Engineer: The target is small ribosomal subunit protein bS6.

Target sequence: MHKYELVCIIHPDLDEVAFNDSVEKIQGWIKELNGEVEKTDVWGRRRLAYPIKKQREGQYVLFTTSLPPTSVVGLEQNLRFLEPLMRHMITAVD

Starting minibinder: NRREILALVARFVPSDEAGRAAKLVMRRMKKGRLSRKALRKLARKIIKKVKKNHPNLFESEEEEEEIEEELVEELAEIQ

Predicted starting complex, target first:
């Protein structure tokens, strides 16, 4: 078990219900992979650095979690199935 | 400072490069405050890697330079 910080940037057009469903889905995948979600911090709407399509923003969420290191690849694979997820970043804490 | 680095890198770097970029920034800043010249080298390394893997991400070379400079300023502010 190692501690990880997962930052997710979720599509800005999701309403509150769809946003919460996305967060719960990520939490569920962590648990399915023998992980534990210690904390979920919603950072709110923030702009992206790239005006690639003339101004973009996203809804930022930080998950503080514990996972077996061997589960990280599986988590990243599952995150690809979450259509409204625009960007993710997972970093080991320890 | 760690959370600030994570938020900053996630804002600038696509998913496939973001974790590596965050580790690089944390490793470079762990050794002490970086000079402005060192920050430019770090930002350029990150942005060049992003462009290599995402060649159409920037609309122009001018946009690329502006984003690189913004990254330098943000890195300077968080250290």
């Amino acid at each position: 078990m190692h501690k990880y910080e997962l930052v997710c940037i979720i599509h800005p057009d999701l309403d509150e219900v769809a946003f919460n469903d996305s967060v719960e889905k990520i939490q569920g995948w962590i648990k399915e992979l023998n992980g534990e979600v210690e904390k979920t911090d919603v950072w709110g709407r923030r702009r992206l650095a790239y005006p690639i399509k003339k101004q973009r923003e996203g809804q930022y969420v930080l998950f503080t979690t514990s996972l077996p290191p061997t589960s990280v690849v599986g988590l990243e694979q599952n995150l690809r199935f979450l259509e409204p997820l625009m960007r993710h970043m997972i970093t080991a804490v320890d | 400072n760690r959370r600030e680095i994570l938020a900053l890198v996630a804002r600038f770097v696509p998913s496939d490069e973001a974790g590596r970029a965050a580790k690089l920034v944390m490793r470079r800043m762990k050794k002490g405050r970086l000079s402005r010249k060192a920050l430019r080298k770090l930002a350029r390394k990150i942005i060049k890697k992003v462009k290599k893997n995402h060649p159409n991400l920037f609309e122009s070379e001018e946009e690329e330079e502006e984003i690189e400079e913004e990254l330098v300023e943000e890195l300077a502010e968080i250290q």

Analyst: All structures and binding outcomes here come from computed models of the complex, not from measurements.

Engineer: What does L to Y at position 57, in a binder loop, do?

Analyst: Predicted binding is much weaker. L57 rests against target Y50, and with tyrosine the binder has no reliable placement. The larger, polar ring may not fit there.

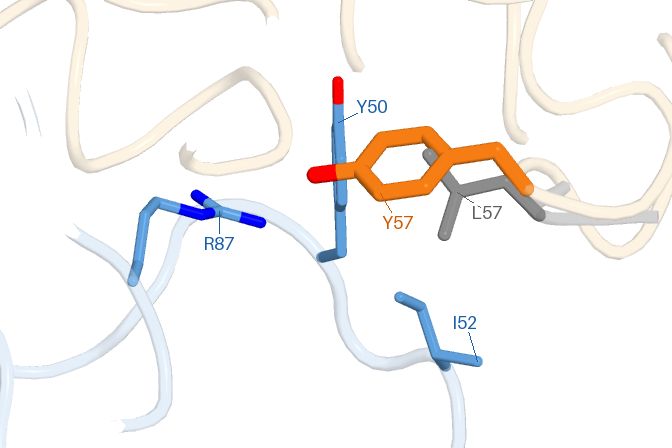
L to Y at position 57, overlaid on the earlier pose near target Y50, I52 and R87, with the old side chain gray, the new orange and the target blue. In every panel, a dashed line is a polar contact in that particular model; the text counts only contacts that most of the models share.

Engineer: What about combining R to L at position 2, L to Y at 6, P to Q at 14 and E to M at 63?

Analyst: That is computed to be strongly unfavorable, and the binding mode becomes uncertain. Binder R2 had formed a salt bridge with target E5, while binder L6 lay against target E5, M89 and T91. Losing the charge or crowding that patch could hurt, but no substitution is isolated.

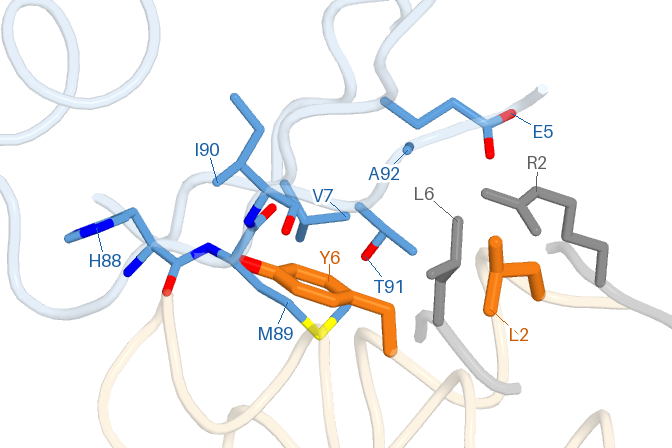
R to L at position 2 and L to Y at 6, overlaid on the earlier pose near target E5, M89 and T91.

Engineer: And S to A at loop position 15?

Analyst: Predicted binding falls sharply, with no dependable complex. Serine hydrogen-bonds to the backbone of target H88, so the hydroxyl that alanine lacks probably anchors this loop.

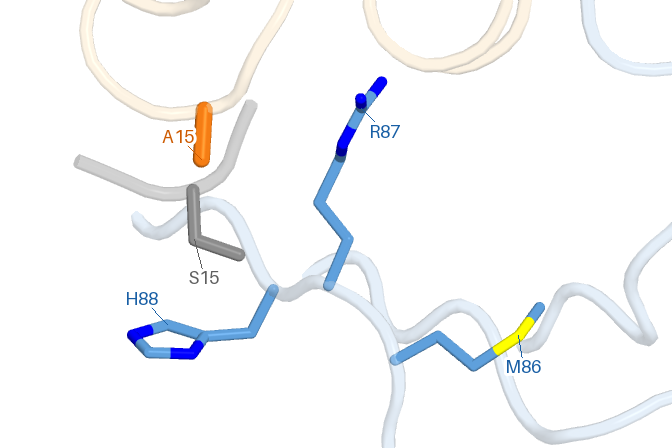
S to A at position 15, beside target M86, R87 and H88.

Engineer: How does L to F at position 71, in helix 4, fare?

Analyst: Predicted binding is much stronger, and this variant becomes the current lead. Neither residue touches the target consistently, so contacts don't explain the gain. Phenylalanine may improve the binder's own packing.

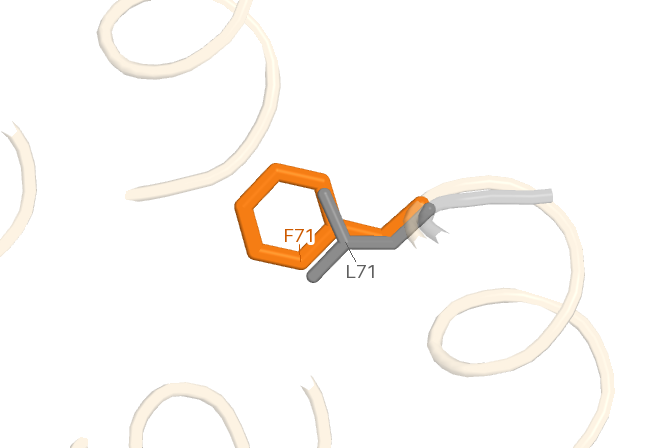
L to F at position 71, with no target residue close enough to draw.

Engineer: On that lead, what about R to E at position 2, in helix 1?

Analyst: It is computed to be highly unfavorable. Arginine pairs with target E5 and hydrogen-bonds to the backbone of target A92. Glutamate yields no convincing pose, plausibly because it puts one negative charge against another.

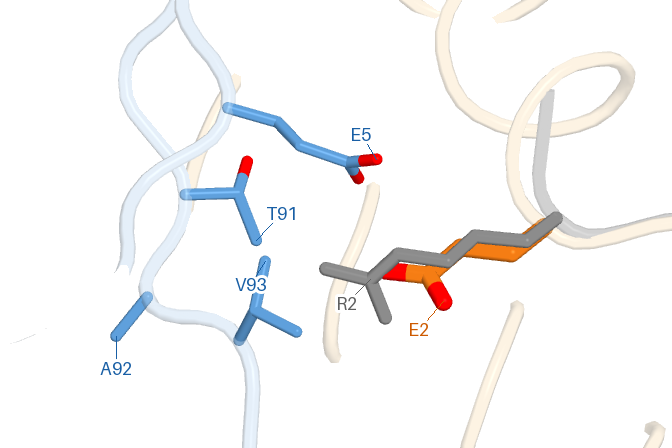
R to E at position 2, near target E5, T91, A92 and V93.

Engineer: And A to I at position 10, further along that helix?

Analyst: Predicted binding is stronger, making this the current lead. Alanine touched target M89 and made a backbone hydrogen bond to target R87. Isoleucine keeps both and also nestles against target V7, I9, Y60, R87 and H88, apparently filling a largely hydrophobic hollow. Nearby, binder R2 gains a hydrogen bond to target T91. Binder R11 trades its packing along target R47, L48 and A49 for a hydrogen bond to the R47 backbone.

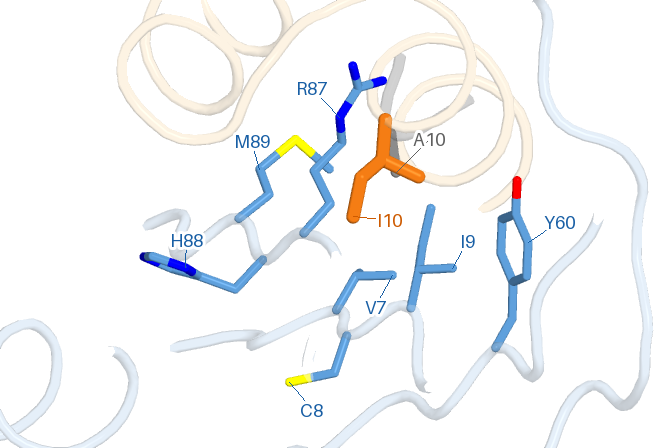
A to I at position 10, among target V7, I9, Y60, R87 and M89.

Engineer: What happens with A to V at position 7, also in helix 1?

Analyst: Modelled binding is far weaker. Both residues touch target W43, but with valine, binder R3 loses its own contact with that ring. The branched side chain may be too bulky to let the helix settle.

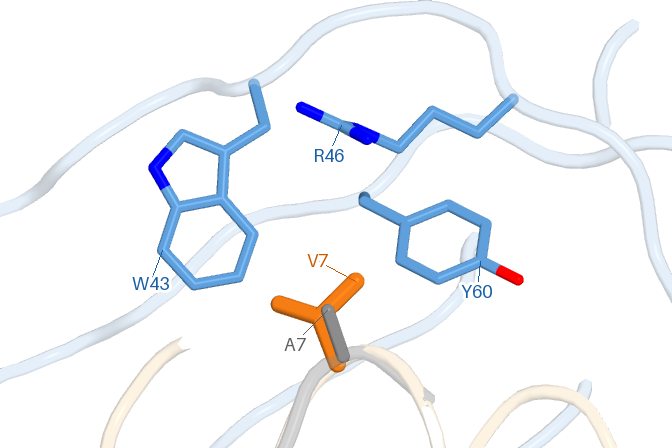
A to V at position 7, near target W43, R46 and Y60.

Engineer: What about V to E at loop position 13?

Analyst: Predicted binding drops steeply, and no clear pose emerges. Valine hydrogen-bonds to target R87 through its backbone, which glutamate could also do, so that contact doesn't explain the loss. A charge here may disturb the loop's shape.

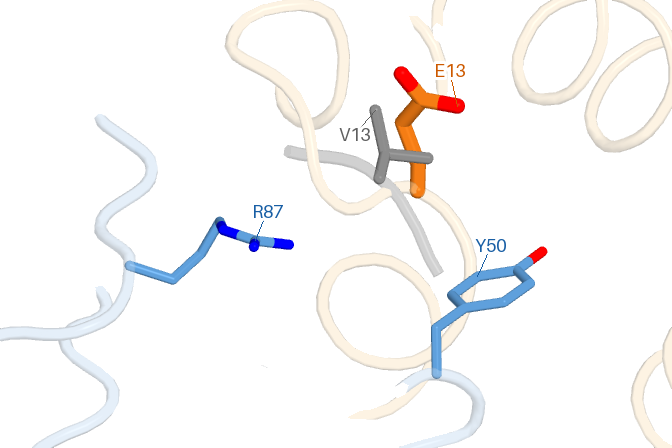
V to E at position 13, near target Y50 and R87.

Engineer: And next door, P to D at position 14?

Analyst: Predicted binding is about the same, so the current lead stays. Either residue only grazes target Y50 and R87. Binder D16 gains a salt bridge with target R80, while binder R3 loses contact with target W43.

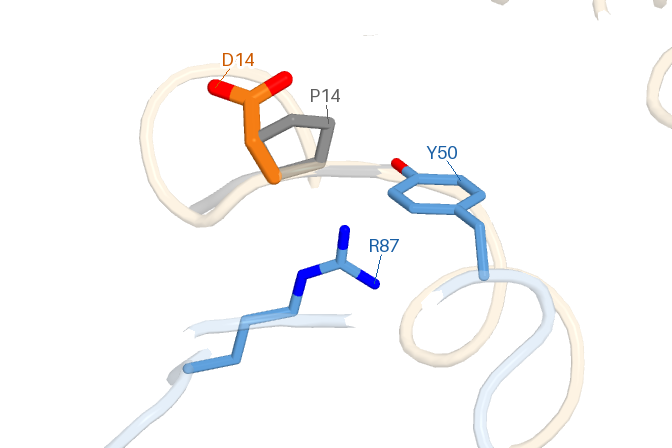
P to D at position 14, near target Y50 and R87.

Engineer: How about R to K at position 3, in helix 1?

Analyst: It is computed to be roughly neutral and isn't kept. Lysine preserves the salt bridge with target D41 and the contacts with target W43 and L62, though it approaches the like charge of target K39. Either long, positive side chain seems to serve.

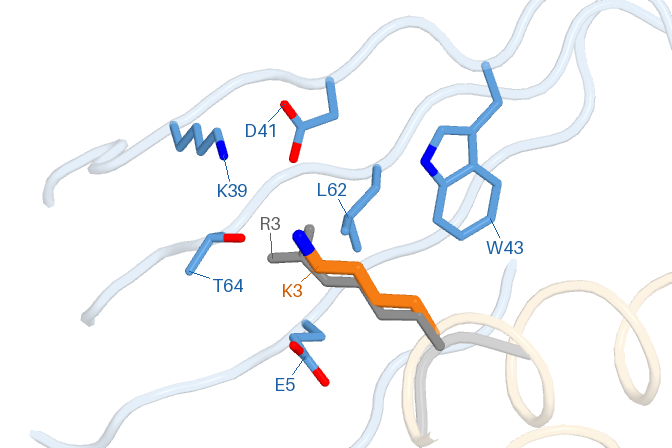
R to K at position 3, near target K39, D41, W43 and L62.

Engineer: What comes of A to L at position 7, I to W at 10, R to W at 11 and P to D at 14 together?

Analyst: Predicted binding is much weaker, with no trustworthy pose. Binder A7 sat against target W43, I10 in the hollow by target V7 and I9, and R11 against target Y60. Enlarging all three probably overcrowds this face, though their effects can't be separated.

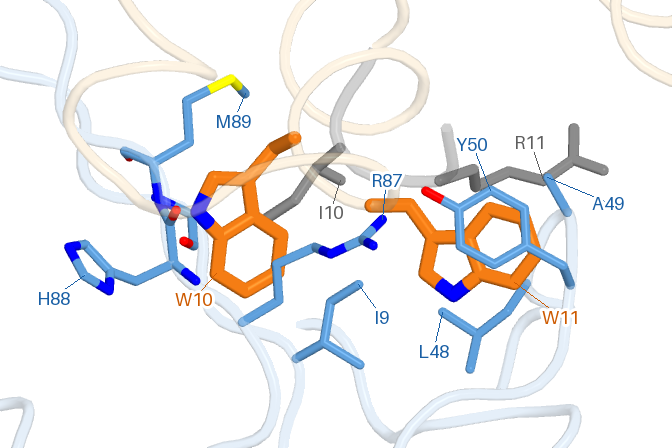
I to W at position 10 and R to W at 11, overlaid on the earlier pose near target V7, I9, A49 and R87.

Engineer: And R to K at position 11, P to D at 14, E to L at 64 and I to V at 78 together?

Analyst: The set is computed to be favorable, and all four enter the current lead. Binder K11 lies along target R47, L48 and A49, giving up arginine's contact with target Y60 and its bond to the R47 backbone. Its backbone hydrogen bonds to target A49 and R87 persist. Binder D14 still only brushes the target, and positions 64 and 78, in helix 4, make no lasting contact. Lysine may fit better, but no single substitution can take the credit.

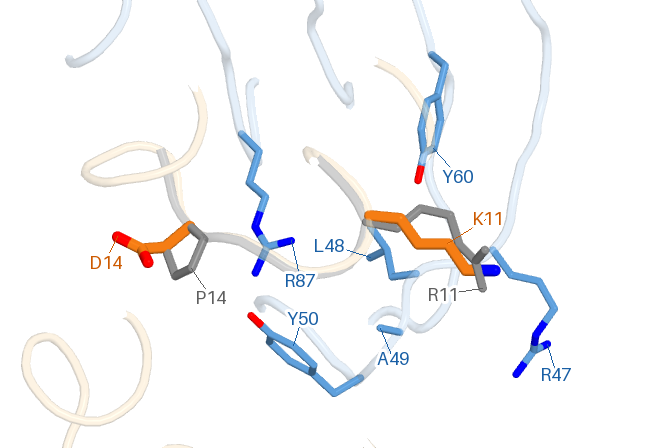
R to K at position 11 and P to D at 14, near target R47, L48, A49, Y50 and R87.

Engineer: What does L to F at position 6, in helix 1, do?

Analyst: It weakens predicted binding greatly. Phenylalanine meets the same target residues as leucine: E5, V7, M89 and T91. However, binder R2 loses its hydrogen bond to T91 and binder V9 loses contact with M89, suggesting that the ring displaces its neighbors.

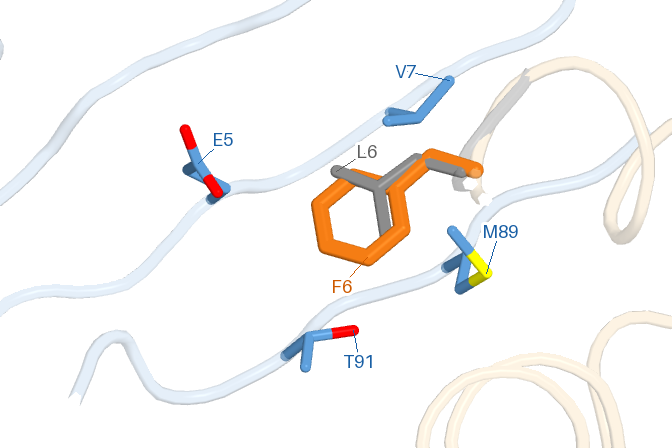
L to F at position 6, against target E5, V7, M89 and T91.

Engineer: What about I to T at position 10, F to R at 12, S to Y at 15 and A to L at 18 in one variant?

Analyst: Computed binding is far weaker, and the binder's placement is unresolved. Binder I10 had filled the hollow, while F12, S15 and A18 touched target A49, H88 and M89 respectively. Added polarity at 10 and 12 or added bulk at 15 and 18 could be responsible.

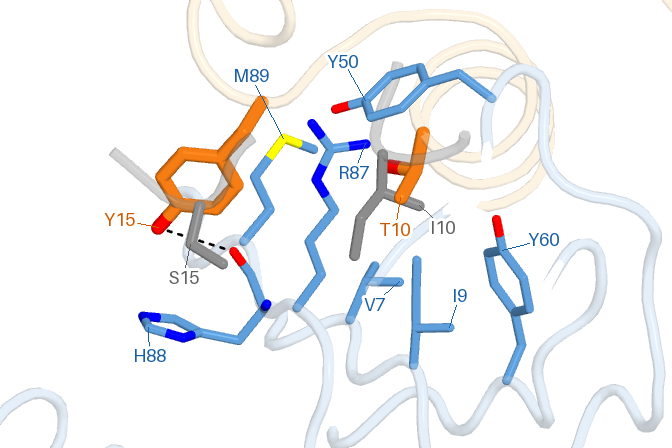
I to T at position 10 and S to Y at 15, near target V7, I9, H88 and M89.

Engineer: And L to V at position 6?

Analyst: This is computed to be strongly unfavorable. Valine keeps target V7 and M89 but no longer reaches target E5 or T91, and binder R3 comes off target W43. With phenylalanine also disfavored, the site seems to need leucine's particular length and shape.

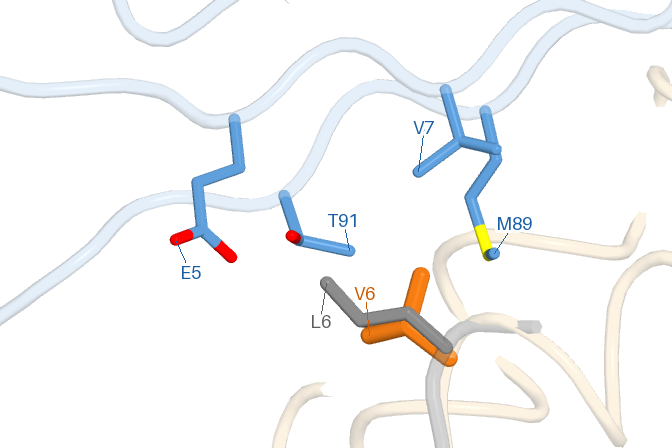
L to V at position 6, near target E5, V7, M89 and T91.

Engineer: How does D to A at position 14 fare?

Analyst: Predicted binding is much weaker. Both residues only skim target Y50 and R87, so contacts offer no explanation. Proline and aspartate, which performed alike, both suit turns and may support this loop better than alanine.

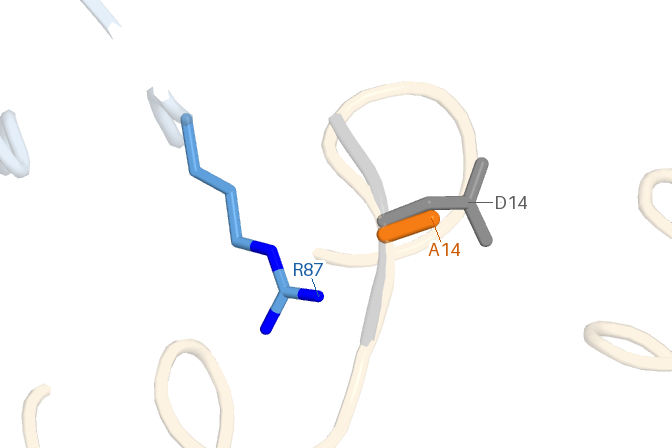
D to A at position 14, near target R87.

Engineer: What about V to M at position 9, in helix 1?

Analyst: Modelled binding is weaker, so valine stays. Both residues touch target M89, and binder I10 gains a contact with target C8, which leaves the decline unexplained. Methionine's extra flexibility may carry a cost.

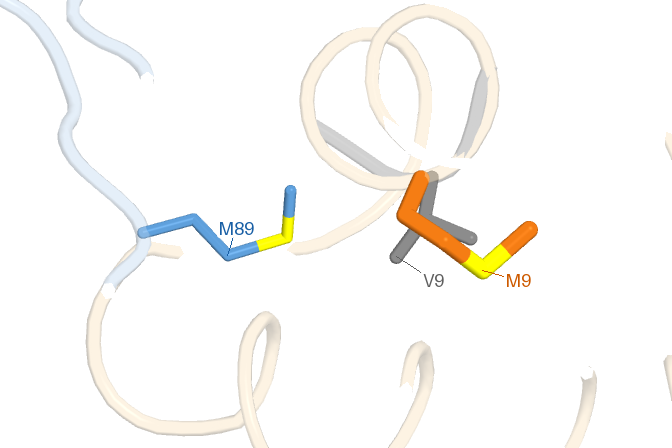
V to M at position 9, beside target M89.

Engineer: Which design is best overall?

Analyst: The current lead, whose predicted binding is much stronger than the starting design's and whose interface is confidently modelled. It carries A to I at position 10, R to K at 11, P to D at 14, E to L at 64, L to F at 71 and I to V at 78.

Final sequence: NRREILALVIKFVDSDEAGRAAKLVMRRMKKGRLSRKALRKLARKIIKKVKKNHPNLFESEEELEEIEEEFVEELAEVQ

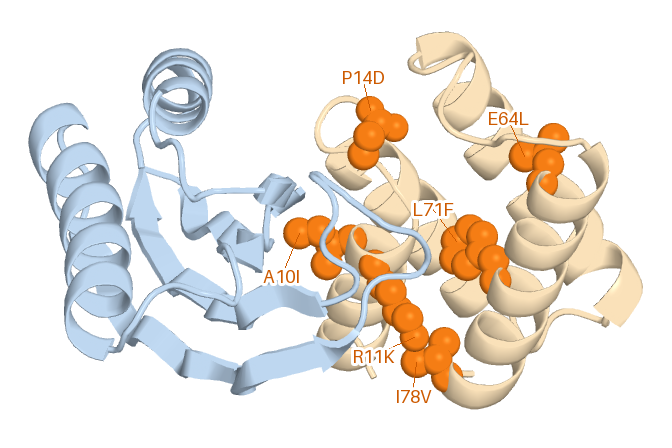
The whole final complex, with the target pale blue, the binder pale orange and side chains that differ from the start as orange spheres.

Engineer: So what does this target want from a binder?

Analyst: The predictions favor a helix with closely fitted nonpolar side chains against the target's strands. That means isoleucine at 10 by target V7, I9 and Y60, leucine at 6 and valine at 9 on target M89, and a small alanine at 7 against target W43. Positive charges complement target E5 and D41: arginine at 2, and arginine or lysine at 3.

They also favor backbone hydrogen bonds from binder positions 10 to 13 to target A49, Y50 and R87, serine at 15 for target H88, and leucine at 57 on target Y50. Proline or aspartate suits position 14, and phenylalanine at 71 helps without steady target contact. They argue against negative charge at 2 or 13, extra bulk at 6, 7, 9 or 57, a shorter side chain at 6, and alanine at 14 or 15.